Reading a Helical Interface: A Minibinder Against a YHS Domain-Containing Protein

A tyrosine stands out on the surface this binder was designed to cover. It lies on a target helix, with acidic residues further along and small, greasy ones before it, so a binder has to satisfy an aromatic ring, negative charge and bare hydrophobic surface within a short span. The target is a YHS domain-containing protein from Microbulbifer, and the binder is a 76-residue minibinder built from three helices. The structures and the verdicts on every variant come from a model's computed judgement of the interface, and nothing here was measured.

Target sequence: MTRSLLGATWDPVCGEMVPEGAHSWTHRHIKYSFCSDHCRERFQRWPHLYVGEATFGLAEGQLGTSVPKSHTIVLAEAPSAEEALHLSEALAALKGVDEVRFDGERALVHYDLMQVSLADIEKAIITEAGGLRQRISDRVERALIHYSEECELDNLSHLAAHYRP

Starting binder sequence: QDEDEELEELIEELRELIERNGNPRQRRRARRFIDFIEALANGGGRSSRASRRFILRVLRLFLEHQQQRLAHSRRR

The two are predicted to dock like this:
């Protein structure tokens, strides 16, 4: 059995040190470990964002790379000051979320698309609060952003796969 | 109705554009998006006429944007 210090490795998505084998996934014959199912799933969808095209092992490719995003999420009801503080703390604890500010029912979120998507933040808000505003315009706008973010991640992954020193 | 018919035609045009362009992953993502928008337009309790008009405007802009993007990509 590997000891935790000798049996630890880096999550290629978020950079956290994790026990070897945690939430694991094999890509091109290399077993990668992750801090969570979230990081593993992002790696499964966009491996070239996080590891190089070489057939063997981690690339340095994602060190320092960020894709900053800023969007407003509209909640079904405005949280109280206490609820807003709790929500802000809970959301900022998500990897990739840099800041959350509330103005009534509007939550301004700043995040790094390399770590988290708007859809992920929306899910967390739904879990921690009463839900999102569900006007048709809200639902369409969120769908457009989700689509756009997936397109952007695909493009970045494709460029990384073909961009070599 | 005229708006319902126009929406169907626009969705069909978008689907044709998507199927002629991109790789399989891009086509699947675009199909999922269009299916979702179509479901919103037709909604479980039937979306309002105003909602369908809003969706129609959004899809027209989306189509124009996609056509411009594809024209730029193919020339580069």
């Amino acid at each position: 059995m590997t000891r935790s210090l000798l049996g630890a490795t880096w999550d290629p998505v978020c950079g956290e040190m994790v026990p070897e084998g945690a939430h694991s996934w094999t890509h091109r014959h290399i077993k990668y470990s992750f801090c969570s199912d979230h990081c593993r799933e992002r790696f499964q969808r966009w491996p070239h964002l996080y590891v190089g095209e070489a057939t063997f092992g981690l690339a340095e490719g994602q060190l320092g790379t960020s894709v900053p995003k800023s969007h407003t999420i509209v909640l079904a009801e405005a949280p109280s000051a206490e609820e807003a503080l709790h929500l802000s703390e809970a959301l900022a604890a998500l990897k990739g979320v840099d800041e959350v500010r509330f103005d009534g029912e509007r939550a301004l979120v700043h995040y790094d698309l390399m770590q988290v998507s708007l859809a992920d933040i929306e899910k967390a808000i739904i879990t921690e609060a009463g839900g999102l505003r569900q006007r048709i315009s809200d639902r369409v706008e969120r769908a457009l952003i989700h689509y756009s973010e997936e397109c952007e991640l695909d493009n970045l992954s494709h460029l990384a796969a073909h961009y070599r020193p | 109705q005229d708006e319902d018919e126009e929406l169907e035609e626009l969705i069909e045009e978008l689907r044709e554009l998507i199927e002629r362009n991109g790789n399989p992953r891009q086509r699947r993502r675009a199909r999922r998006f269009i299916d979702f928008i179509e479901a919103l337009a037709n909604g479980g309790g039937r979306s309002s006429r105003a909602s369908r008009r809003f969706i129609l405007r959004v899809l027209r802009l989306f189509l124009e944007h996609q056509q411009q993007r594809l024209a730029h990509s193919r020339r580069r």

The tyrosine is the target's Y147. In the starting model, the binder's F33 and R29 on helix 2 and F62 on helix 3 all lay against it. R25 and R29 formed salt bridges with the target's D154, and R32 formed one with E150. Further along the same target helix, the binder's F36, I37, L40, S51, F54, I55 and V58 covered a stretch running from I136 to L144. This design was the first template. Each variant below was compared with the template of the moment, and replaced it only if it was predicted to be better.

Variant 1. Computed against the template, the edit F to M at position 33 came out negative for binding, by a plain margin, and the template stayed as it was. Position 33 is on helix 2, where F33 rested against the target's A143, L144 and Y147. M33 still reached all three. Around it, however, R29 lost its contact with the target's C151, and F54 and V58 lost theirs with V140, while Q26 gained a hydrogen bond to N155. Methionine is greasy but has no ring, so a likely reason is that it made a poorer partner for the tyrosine.

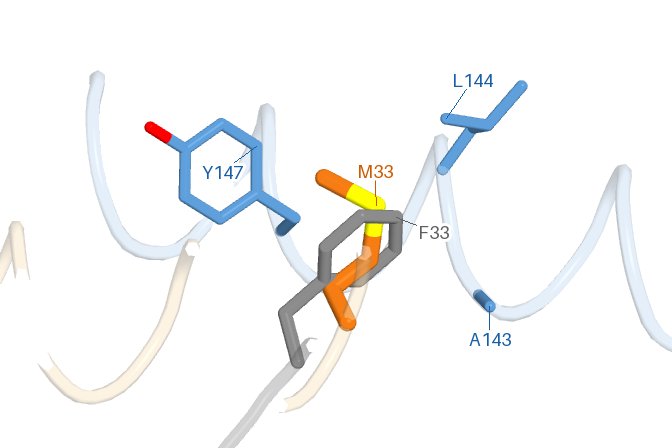
Close-up of F to M at position 33, with the old side chain in gray, the new one in orange and the target's A143, L144 and Y147 in blue. Throughout, dashed lines are the polar contacts of just the one model drawn; a bond that most other predictions lack is treated as absent in the text.

Variant 2. This variant combined F to L at position 36, S to V at position 47 and F to V at position 62; for predicted binding to the target, the direction was steeply downward. The template was kept. On helix 2, F36 had covered the target's A143; on helix 3, F62 had lain against Y147; S47, in a loop, had made no lasting contact. The model could not settle on a reliable arrangement for the variant, so its new contacts cannot be read. The smaller leucine may have covered A143 less well, but with three edits made together, none can be singled out.

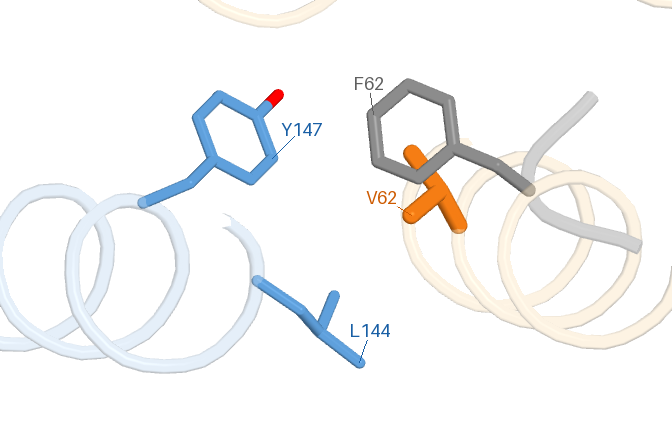
Close-up of F to V at position 62, with the target's L144 and Y147.

Variant 3. The edit A to G at position 30 likely disfavored complex formation, by a large predicted margin, and the template did not change. A30 sits on helix 2 and only grazed the target's Y147, so little direct contact was at stake. The variant gave no trustworthy pose. Glycine is the most flexible residue, and it may have loosened the helix that carries R29 and F33.

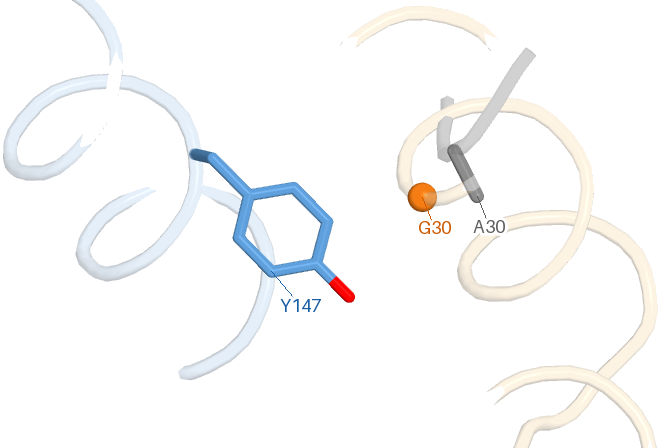
Close-up of A to G at position 30, with the target's Y147.

Variant 4. On the matter of R to H at position 25, F to L at position 36, S to W at position 51 and Q to V at position 66, predicted binding suffered badly, and the template was retained. On helix 2, the side chain of R25 had hydrogen-bonded to the backbone of the target's R45 and formed a salt bridge with D154, while F36 had covered A143. On helix 3, S51 had touched I136 and Q66 had brushed Y147. No dependable pose came back. Histidine carries much less positive charge than arginine, which may have weakened the hold on D154, though the four edits cannot be separated.

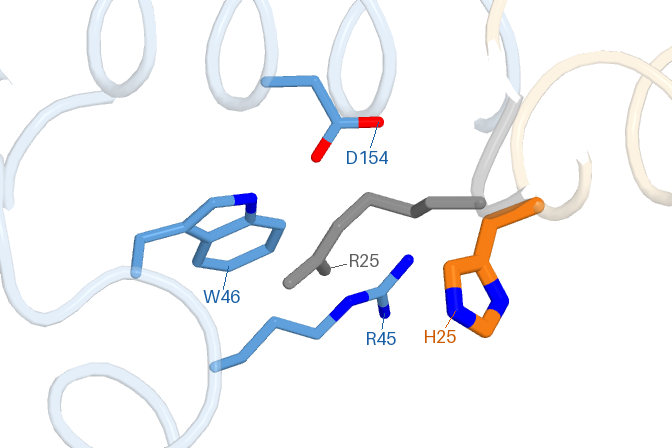
Close-up of R to H at position 25, with the target's R45, W46 and D154.

Variant 5. Under A to L at position 30, R to E at position 32, L to W at position 40 and F to H at position 62, the predicted affinity of this binder moved far downward. The template carried on unchanged. R32, on helix 2, had paired with the target's E150 while sitting close to the like-charged R45. L40 had rested on R139, F62 on Y147, and A30 had made only slight contact with Y147. The model offered no firm placement for the variant. A glutamate at 32 would put negative charge where the template had a partner for E150, a plausible cost, but one shared among four edits.

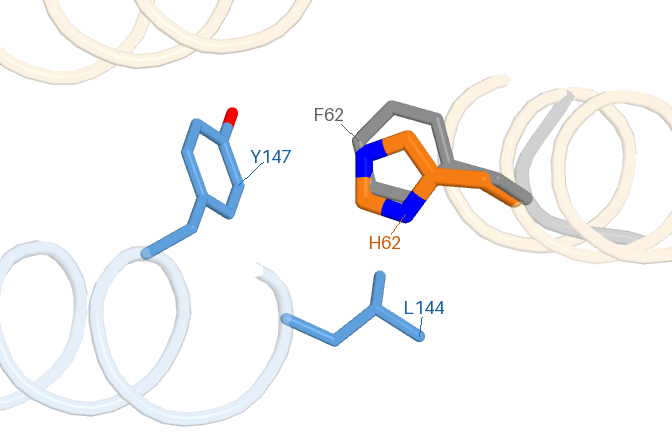
Close-up of F to H at position 62, with the variant laid onto the earlier design's pose and the target's L144 and Y147 shown.

Variant 6. Computed against the template, the edit I to Q at position 37 was strongly negative for binding, and the template held. I37, on helix 2, had lain against the target's V140. The variant's pose was too uncertain to interpret. Here a single edit carried the whole result: glutamine is polar, and placing it against a greasy valine probably gave up a favorable hydrophobic contact.

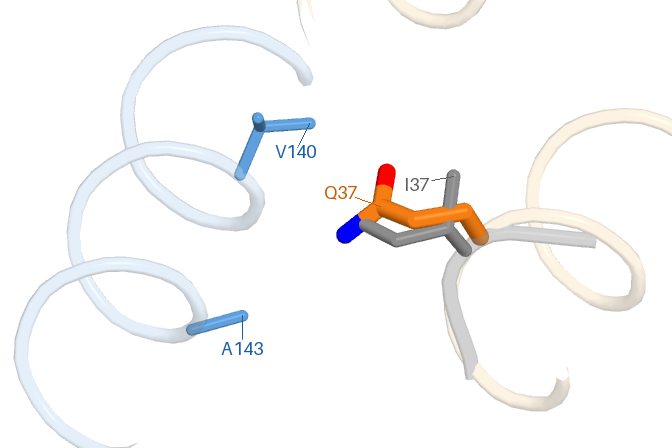
Close-up of I to Q at position 37, with the variant laid onto the earlier design's pose and the target's V140 and A143 shown.

Variant 7. This variant combined R to Q at position 29, I to L at position 37, S to A at position 51 and I to L at position 55; the direction of predicted binding was again steeply downward. The template stayed in place. R29, on helix 2, had touched the target's Y147, E150, C151 and D154, with a salt bridge to the last. I37 had met V140, and on helix 3 both S51 and I55 had met I136. The variant's arrangement was left unresolved. Glutamine has no charge, so losing the salt bridge to D154 may have hurt, but the other three edits were changed at the same time.

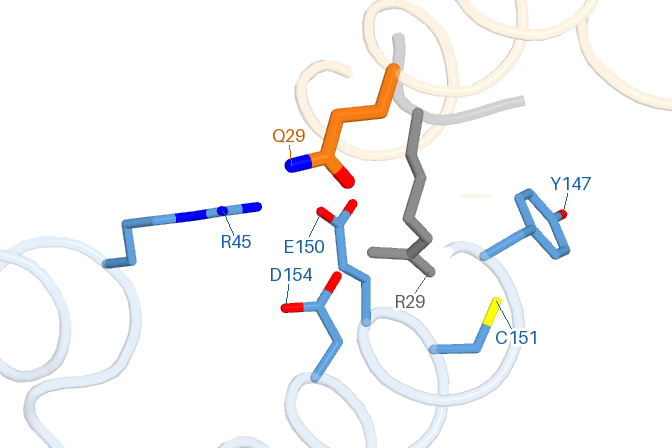
Close-up of R to Q at position 29, with the variant laid onto the earlier design's pose and the target's R45, Y147, E150, C151 and D154 shown.

Variant 8. The edit L to A at position 40 likely disfavored complex formation, with a large predicted loss, so the template was not replaced. L40, on helix 2, had rested against the target's R139. No confident contacts could be read for A40. Alanine is much shorter than leucine and probably left that part of the target uncovered.

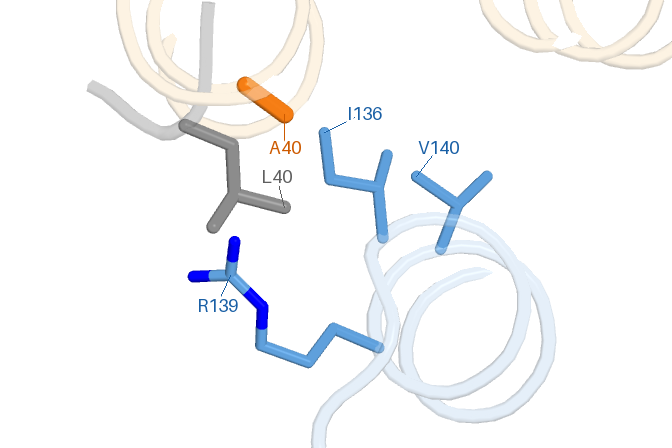
Close-up of L to A at position 40, with the target's I136, R139 and V140.

Variant 9. On the matter of L to F at position 40, predicted binding suffered badly, and the template remained. The starting contact was the same one, L40 against the target's R139, and once more the model reached no reliable pose. The contacts do not explain the drop. One inference is that the larger, rigid ring did not fit the space leucine had filled.

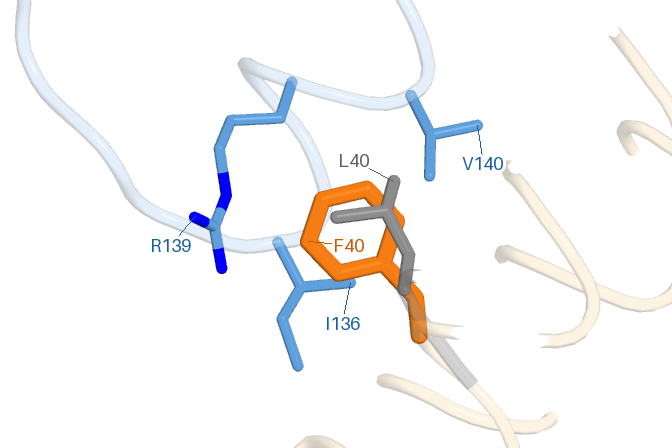
Close-up of L to F at position 40, with the target's I136, R139 and V140.

Variant 10. Under V to A at position 58, F to V at position 62 and H to M at position 65, the predicted affinity of this binder moved plainly upward, and the variant became the new template. All three positions are on helix 3. V58 had lain against the target's V140 and L144, whereas A58 only skimmed them. V62 kept the contact with Y147 that F62 had made. H65 had made no lasting contact, while M65 reached S148. Perhaps this stretch of the helix was crowded and gained from smaller side chains at 58 and 62, but the edits were not tested apart. The same F to V edit at 62 had been part of variant 2, so that failure cannot be blamed on it with any confidence.

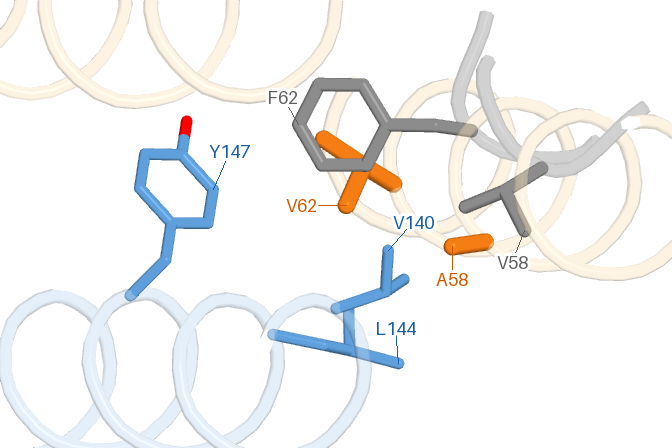
Close-up of V to A at position 58 and F to V at position 62, with the target's V140, L144 and Y147.

Variant 11. Computed against the new template, the edit A to M at position 58 was strongly negative for binding, and the template was kept. A58 made only light contact with the target's V140 and L144, which might suggest room for something longer. The model found no trustworthy pose with M58. Methionine is longer than either the alanine or the original valine, and it was probably too big for the gap.

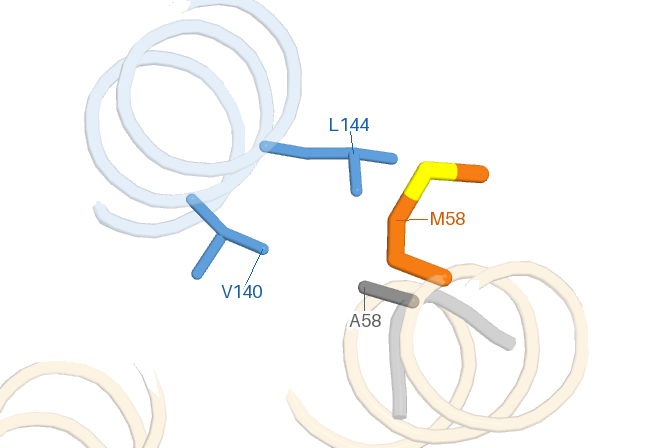
Close-up of A to M at position 58, with the target's V140 and L144.

Variant 12. This variant made one edit, S to D at position 51; for predicted binding to the target, the direction was plainly upward. It became the template. Position 51 is on helix 3, and D51 touched the target's I136 just as S51 had. The changes lay elsewhere: R29 gained a salt bridge with E150, although it also came close to the like-charged R45, and L40 moved from R139 to I136. A30 lost its contact with Y147, and I37 lost its contact with V140. The extra salt bridge may account for some of the gain, but the contacts do not show why an edit at 51 would bring it about.

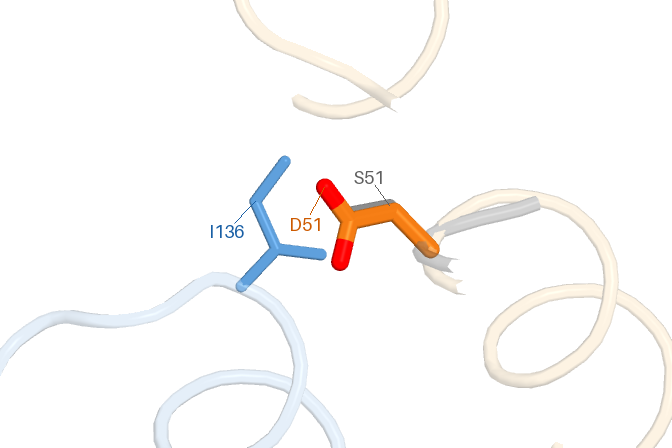
Close-up of S to D at position 51, with the target's I136.

Variant 13. The edits A to V at position 30, F to Q at position 33 and Q to I at position 66 likely disfavored complex formation together, by a large predicted margin, and the template stood. By this point F33 lay against the target's A143 and Y147, A30 barely met Y147, and Q66, on helix 3, formed a hydrogen bond to Y147. The variant gave no pose worth reading. Glutamine at 33 is polar and has no ring, so it was probably a poor match for that greasy, aromatic patch, though the other two edits may have contributed.

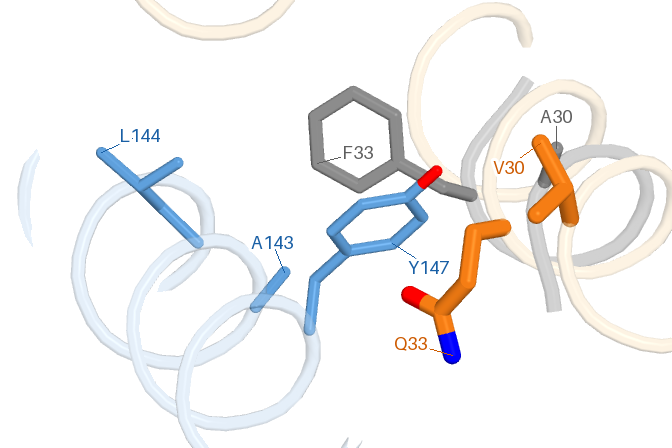
Close-up of F to Q at position 33 and A to V at position 30, with the variant laid onto the earlier design's pose and the target's A143, L144 and Y147 shown.

Variant 14. On the matter of A to K at position 30, D to L at position 51 and Q to E at position 66, predicted binding suffered badly, and the template was left alone. This time the contacts could be read, and the edited positions looked sound: K30 lay against the target's Y147, L51 still met I136, and E66 kept the hydrogen bond to Y147. The losses were at the arginines. R25 no longer hydrogen-bonded to the backbone of R45, and R29 no longer touched Y147 or C151, while Q26 gained a contact with D154. Those losses may be part of the reason, but they do not show which edit caused them.

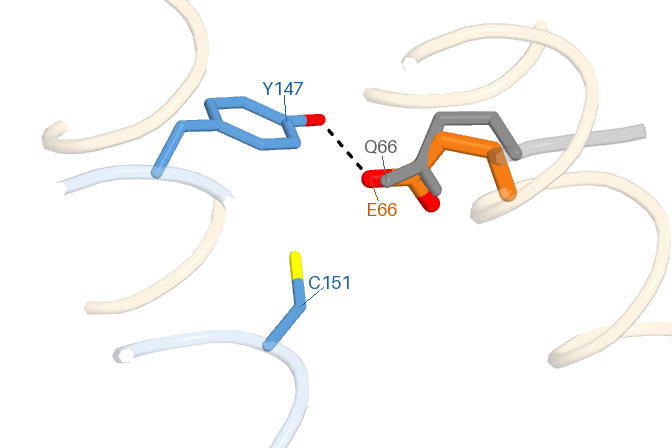
Close-up of Q to E at position 66, with the target's Y147 and C151.

Variant 15. Under E to Q at position 6, I to M at position 37, L to A at position 63 and M to H at position 65, the predicted affinity of this binder moved plainly upward, and the variant became the template. Positions 6, on helix 1, and 63, on helix 3, made no lasting contact with the target before or after. I37 had made none in the current template, but M37 reached V140. M65 had touched S148; H65, a return to the original residue, formed a hydrogen bond to Y147 and lay against C151. F33 regained L144, and L40 went back from I136 to R139, while L61 lost L144. Histidine is polar and can hydrogen-bond with a tyrosine, which may have helped, but four edits share the credit.

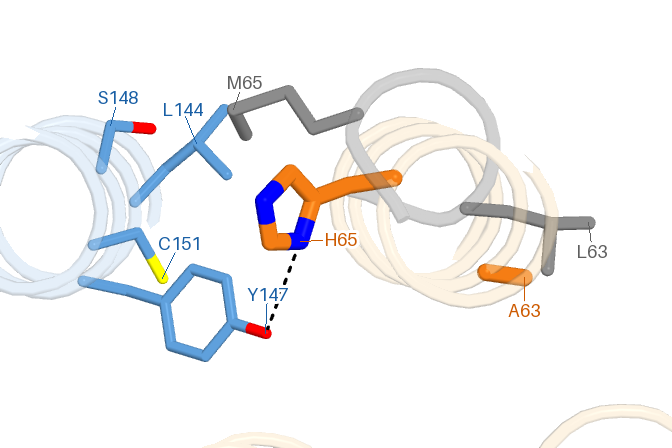
Close-up of M to H at position 65 and L to A at position 63, with the target's L144, Y147, S148 and C151.

Variant 15 was the overall best, and it was predicted to bind far better than the starting design. It differs from the start at six positions: Q6, M37, D51, A58, V62 and A63.

Final binder sequence: QDEDEQLEELIEELRELIERNGNPRQRRRARRFIDFMEALANGGGRSSRADRRFILRALRLVAEHQQQRLAHSRRR

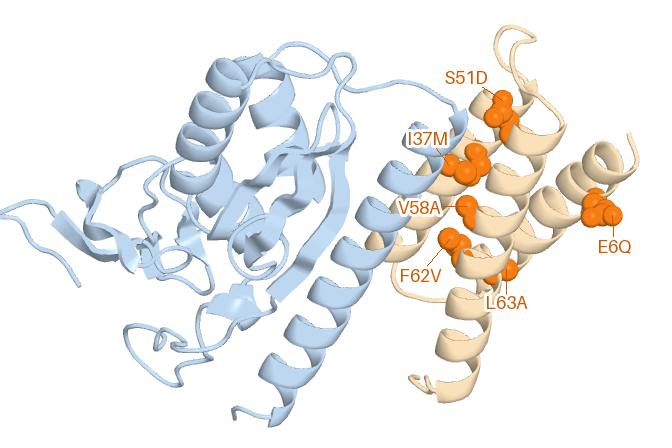
The whole final complex, with the target in pale blue, the binder in pale orange and the side chains that differ from the start as orange spheres.

What did this target want from a binder? The predictions favored a helix 2 that carried positive charge at one end and greasy side chains along the rest. In the final model, R25 and R29 formed salt bridges with the target's D154, and R29 formed another with E150. Replacing either arginine coincided with a large predicted loss, though always alongside other edits. Position 33 favored phenylalanine: methionine alone was worse, and glutamine was part of a far worse variant. Position 36 also seemed to favor phenylalanine, but leucine was tried there only in company. Position 37 called for a greasy residue facing V140, since glutamine alone failed badly. Position 40 favored leucine over both a smaller and a larger side chain, each tested alone. Position 30 was best left as alanine; glycine alone was far worse, and bulkier or charged replacements appeared only in losing groups.

On helix 3, aspartate at 51 was the one single edit predicted to help. Position 58 favored a small side chain and did not tolerate methionine. Valine at 62 was enough to meet Y147, and H65 and Q66 both formed hydrogen bonds to that tyrosine in the final model, although neither was tested alone. The things to avoid, by these predictions, were polar groups against V140, extra length at 58, and changes that disturbed the arginines facing D154 and E150.